# Interface mutations in a nanobody designed against a helicase-associated domain

## The binding site

The starting design was a 124-residue nanobody (VHH), modelled against a helicase-associated domain-containing protein from Streptomycetaceae. It sat with CDR2 along the target's N-terminal strand and against the neighbouring helices. All structures and binding outcomes described here came from computation, and none was measured in the laboratory.

Target sequence: MVYCIEKLGRGSGAFERGVAALAQYKNRASSLTAPRSHVEHLEDRTEVKLGVFLSNTKSRRAKLTEDKLQALADLGLHWP

Starting design: DVQLVESGGGLVHPGGSLRLSCAASGRTSSLKYMGWFRQAPGKDREFVAAIRLKYGLTYYADSVQGRFTISRDNDKNSVYLQMNSLKPEDTAVYYCAASTKYSIPGYDFPADYWGRGTQVTVSS

In silico complex, binder last:
């Protein structure tokens, strides 16, 4: 089973861009670990601060909706 | 009470392309993902592709990876399957599927709703 990202639709927000960046990074690097300073460049030239996204998402994990948690879990991201 | 209606099936030569559409109606706001399954005569139904409607994460069976592309149009409550480089083994009835569940387990993609199917035939 392969994870890819379909083009983001109208109204895409910061979390959606973060998920897209994480999926792209995982497919390229085979890793969910990125330095805090890492910036991922999407196909539409959007820059996503993926390292910051990962850190902020971890900090806010108790407030994430189930949809967000499941999207991250699909990519293999979870915290003990 | 979600209804799924497939279209776009047909007969095509090997190497050809088809685009399947699935329109969802009814209580579509509860749907978390949509996808495609197929069933060839005498075989079990098998997973083809799925997409998370909100985040656009896509999933493909290994047998179609690189040839098929799933996409969505949330404004039309629709998903599409672009099928390229078709082979005779792609011949099947293709079913649209949808789910209100958050998880997408592997091969046994748990769907709550199913379309009636559309025939795809790849033959010389």

Residues were numbered sequentially along each chain, without an antibody numbering scheme. Binder T58 and G56 formed backbone hydrogen bonds with target C4 and E6, respectively, while binder Y55 and L57 lay against the helices. The target helix carrying E66, D67, Q70 and D74 offered an acidic, polar face, which binder K32, R52 and Y102 engaged. Each candidate carried mutations in the binder and was compared with the parent sequence, meaning the best design at that point.

## CDR2 and the adjoining helices

The first candidate carried Y59R in CDR2. The tyrosine had rested against target M1, Y3 and D74 and hydrogen-bonded to D74. The modelled interface improved, and Y59R was kept. The arginine retained the contacts with target M1 and Y3 but not D74. Elsewhere, binder R52 gained a salt bridge and Y55 a hydrogen bond to target D67, and binder S103 gained a backbone hydrogen bond to target Q70. The benefit may therefore have come from a better fit along the helix.

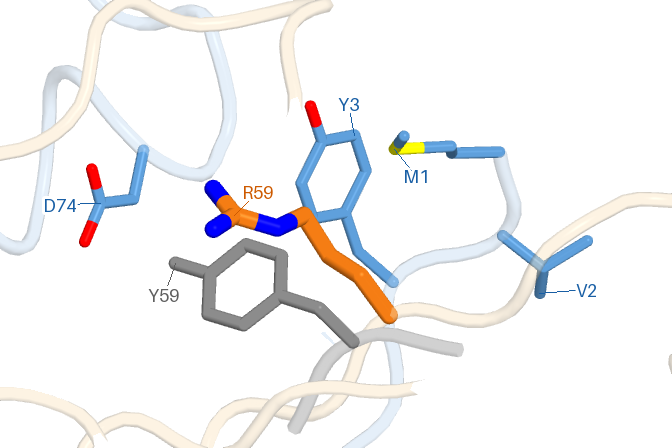
Y59R with target M1, V2, Y3 and D74, showing the old side chain in gray, the new one in orange and target residues in blue. The close-ups each come from a single predicted structure, whose polar contacts are dashed; the text follows the consensus of the predictions, so the two can differ.

L57S in CDR2 was combined with D108F in CDR3. The leucine had touched target I5, V19 and L75, whereas the aspartate had no consistent partner. This candidate was far less likely to bind, by the model, and could not be placed reliably on the target. Replacing leucine with a small polar residue at a hydrophobic patch was the probable cause, although the two mutations were not separated.

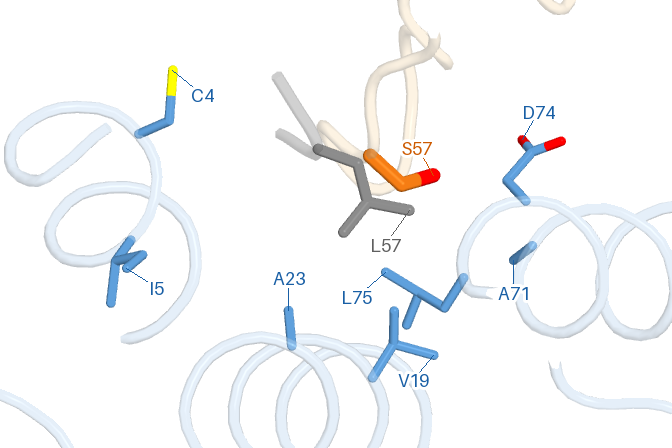
L57S with nearby target residues, including I5, V19, A71 and L75.

R52L replaced a CDR2 arginine that formed salt bridges with target D67 and D74 and a hydrogen bond to the D67 backbone. The candidate was expected to be a stronger binder and became the parent sequence. The leucine lay against target Q70 and A71, binder Y33 gained packing and a hydrogen bond with target Q70, and binder K54 reached target D67. A compact nonpolar side chain apparently suited this spot despite the acidic surroundings, perhaps by letting its neighbours approach the helix.

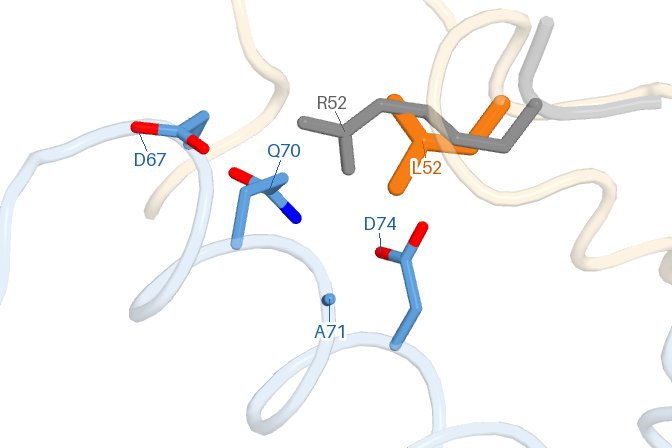
R52L with target D67, Q70, A71 and D74.

## CDR3 and CDR1 at the acidic helix

Two CDR3 mutations, Y102R and Y107Q, were made together. Binder Y102 had covered target E66, D67 and Q70, while Y107 had no persistent contact at this stage. The modelled interaction got weaker, and neither mutation was kept. The arginine formed a salt bridge with target E66 and still touched Q70, but binder Y55 lost its hydrogen bond to target D67 and its contact with A71. New polar contacts, here and elsewhere, seemingly did not make up for lost aromatic packing, though either mutation could have contributed.

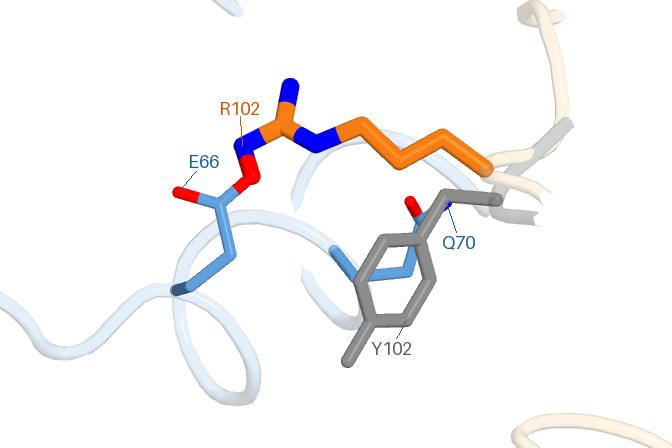
Y102R with target E66 and Q70, with the old binder superimposed on the new pose.

S103H altered a CDR3 residue that made a backbone hydrogen bond to target Q70. Predicted binding was essentially unchanged, so the serine stayed. Histidine made the same bond, as might be expected of a contact that did not use the binder's side chain.

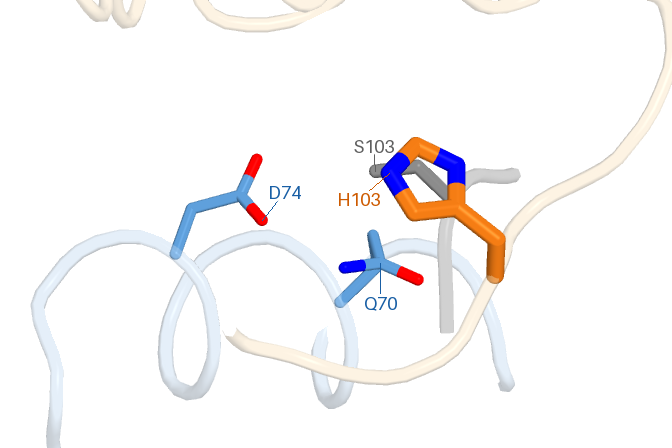
S103H with target Q70 and D74.

In CDR1, Y33T replaced a tyrosine that lay against target Q70 and D74 and hydrogen-bonded to both. The modelled interface deteriorated sharply, and the mutation was dropped. No dependable binding position emerged, plausibly because threonine was too short to reach the helix as the ring had.

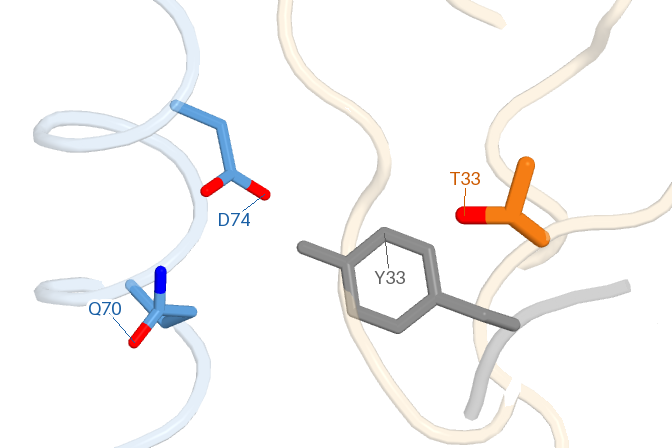
Y33T with target Q70 and D74.

## CDR2 between the helix and the strand

R59Y restored the original tyrosine in place of the arginine that touched target M1 and Y3. The candidate was expected to be a much weaker binder, and R59 remained. The model found no well-defined complex, although tyrosine had been accommodated in the starting design. The only difference from that design was leucine at binder position 52, which suggested that the benefit of R52L depended on having R59.

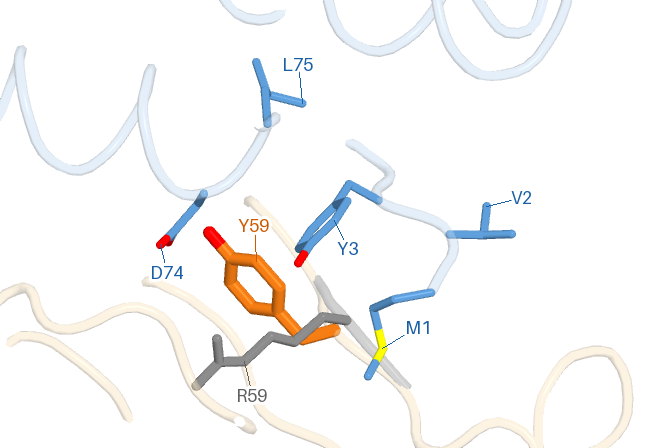
R59Y with target M1, V2, Y3, D74 and L75, with the variant superimposed on the earlier design's pose.

L52I exchanged the leucine lying against target Q70 and A71 for its isomer. By the model, binding became far less likely, and leucine was retained. The candidate had no reliable placement from which to read contacts. Isoleucine branches closer to the backbone, so the position probably required a particular shape as well as hydrophobicity.

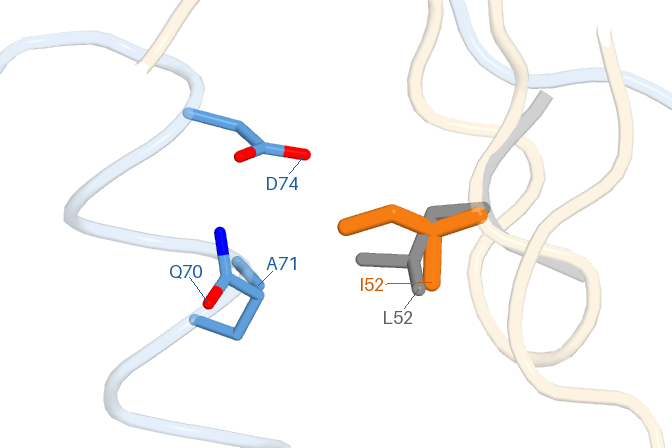
L52I with target Q70, A71 and D74.

G56S added a side chain to the CDR2 glycine whose backbone paired with that of target E6. The modelled interaction stayed about as strong, and the parent sequence kept its glycine. Serine touched E6 without the backbone bond, and binder I51, S71 and R72 lost their contacts with that target residue, including the R72 salt bridge. New contacts from binder R59 to target D74 and from binder Q65 to target M1 may have compensated.

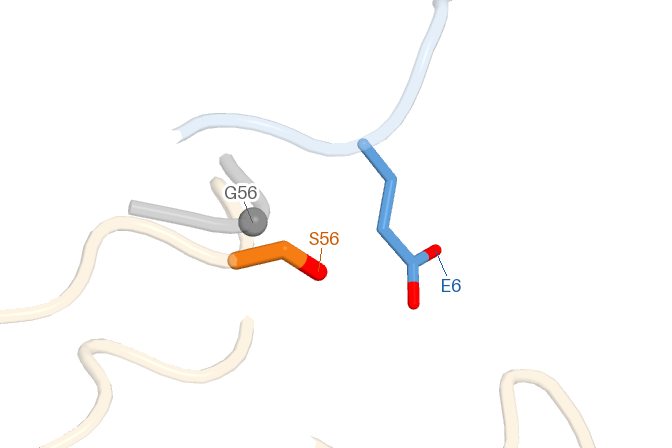
G56S with target E6.

G56P placed proline at the same position, again opposite target E6. The modelled interaction got much weaker, and the candidate was set aside. The model still showed a backbone bond and added packing against E6, while binder S71 lost its contact and R72 its salt bridge. Serine had incurred those losses without penalty, so the contacts did not explain the result. Proline's restricted backbone may have strained the loop.

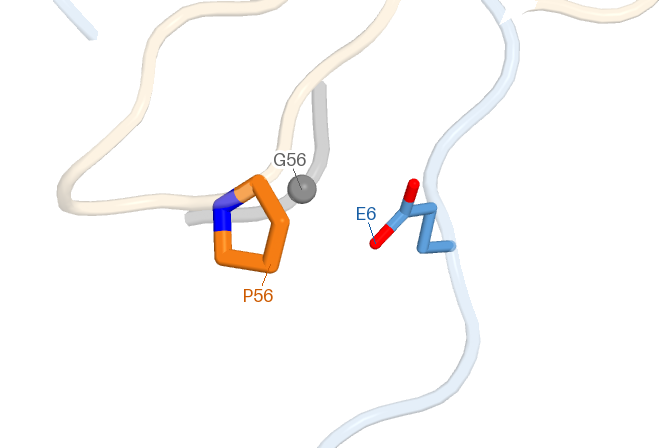
G56P with target E6.

The next candidate paired T58I in CDR2 with I104G in CDR3. The threonine had bonded to the backbone of target C4 through both its backbone and its side chain, and binder I104 had leaned on target Q70. The modelled interface improved greatly, and both mutations entered the parent sequence. Binder I58 preserved the backbone pairing and packed against target C4 and E6, while binder G104 made a backbone hydrogen bond to target Q70. Binder Y60 extended the strand pairing to target V2, and binder R59 and P105 reached target D74 and H78, respectively. Isoleucine's preference for strands and glycine's flexibility could each have helped, but their contributions were not isolated.

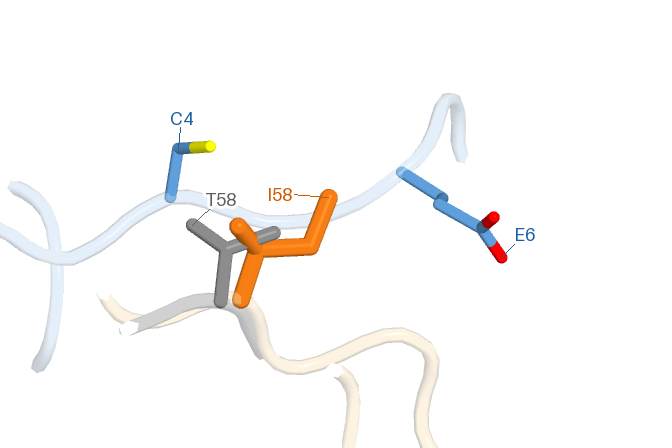
T58I with target C4 and E6.

## Aromatic residues facing the helices

Y102H changed the CDR3 tyrosine spanning target E66, D67 and Q70. The result was expected to be a far weaker binder and was not carried forward. Histidine hydrogen-bonded to target D67 and still touched Q70, but no longer reached E66. Binder Y33 and G104 lost hydrogen bonds to target Q70, and binder Y55 lost its bond to target D67. The larger ring may have helped hold several loops in register with the helix.

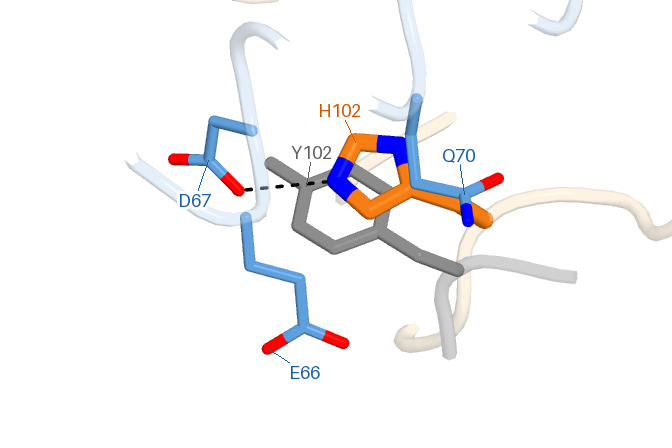
Y102H with target E66, D67 and Q70.

Y107T removed another CDR3 ring, which by this stage lay against target Y3, D74 and G76. The modelled interface deteriorated, so the tyrosine stayed. Threonine made no lasting contact with the target, presumably because it lacked the reach.

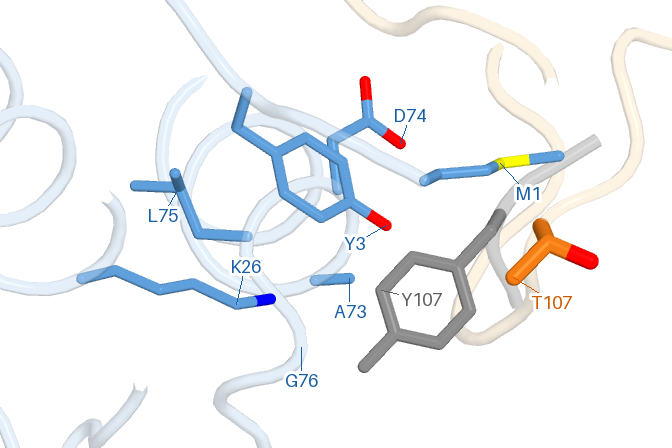
Y107T with nearby target residues, including Y3, D74 and G76.

Y55E replaced the CDR2 tyrosine that contacted target F15, E16, D67, K68 and A71 and hydrogen-bonded to D67. The candidate was much less likely to bind, by the model, and was discarded. Its position on the target could not be predicted with confidence. Glutamate probably both removed broad packing and brought an unfavourable negative charge near target E16 and D67.

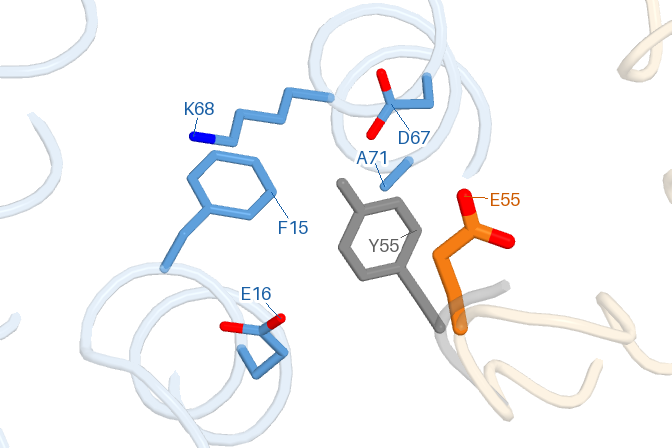
Y55E with target F15, E16, D67, K68 and A71, with the variant superimposed on the earlier design's pose.

Y33H changed the CDR1 tyrosine, which now hydrogen-bonded to target Q70 and D74 and packed against D74. The modelled interface was about as good as before, and the parent sequence was left alone. Histidine touched both residues and kept the bond to D74, although the bond to Q70 disappeared and binder Y107 lost contact with target G76. Taken with Y33T, this suggested that a ring able to bond to target D74 supplied most of what the position needed.

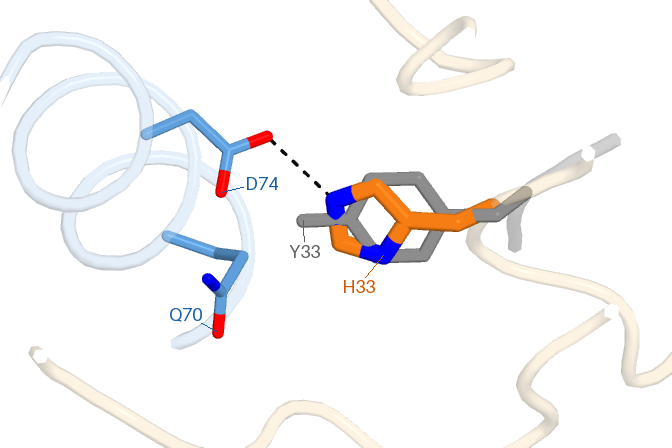
Y33H with target Q70 and D74.

## The CDR2 turn

G56L put a bulky side chain on the glycine paired with the backbone of target E6. The modelled interaction became much weaker, and glycine was retained. Leucine kept the backbone bond and packed against E6, but binder R72 lost its packing and salt bridge there, and binder P105 lost target H78. Because G56S had also broken that salt bridge, crowding or strain in the turn seemed a likelier explanation than that loss alone.

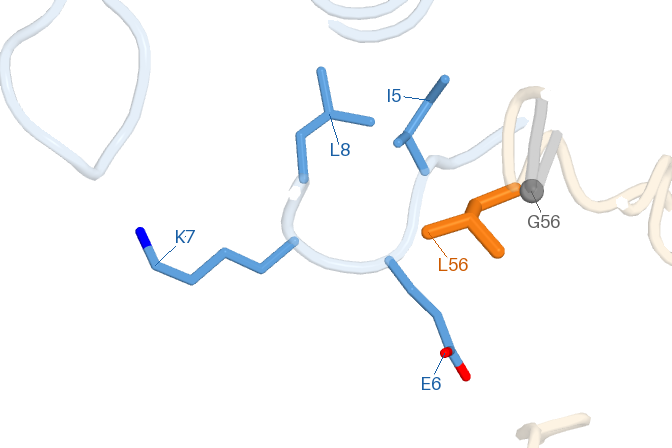
G56L with target I5, E6, K7 and L8.

## The whole interface

The best design carried R52L, T58I, Y59R and I104G. It was expected to be a much stronger binder than the starting design, although confidence in its predicted interface was only moderate.

Final design: DVQLVESGGGLVHPGGSLRLSCAASGRTSSLKYMGWFRQAPGKDREFVAAILLKYGLIRYADSVQGRFTISRDNDKNSVYLQMNSLKPEDTAVYYCAASTKYSGPGYDFPADYWGRGTQVTVSS

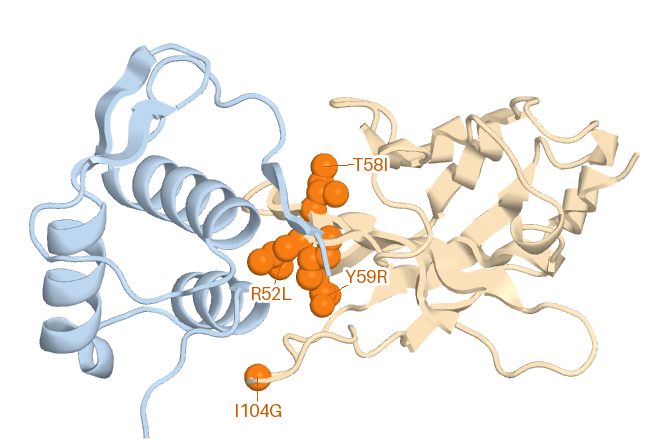
The final complex, with the target in pale blue, the binder in pale orange and the side chains that differ from the start as orange spheres.

The predictions favoured a binder that paired its backbone with the target's N-terminal strand through positions 56, 58 and 60 while covering the adjacent helices. In CDR2, they favoured leucine at 52 together with arginine at 59, tyrosine at 55, glycine or serine at 56, and probably a hydrophobic side chain at 57. Isoleucine at 58 and glycine at 104 were favoured as a pair. Around the acidic helix, the model preferred rings on the binder: tyrosine or histidine at 33, and tyrosine at 102 and 107.

The binder changes to avoid, by these predictions, were isoleucine at 52, an acidic residue at 55, proline or a bulky residue at 56, tyrosine at 59 alongside L52, histidine at 102, and a short side chain at 33 or 107. Across the candidates, well-fitted packing and backbone hydrogen bonds appeared to count for more than additional salt bridges to the target's acidic face.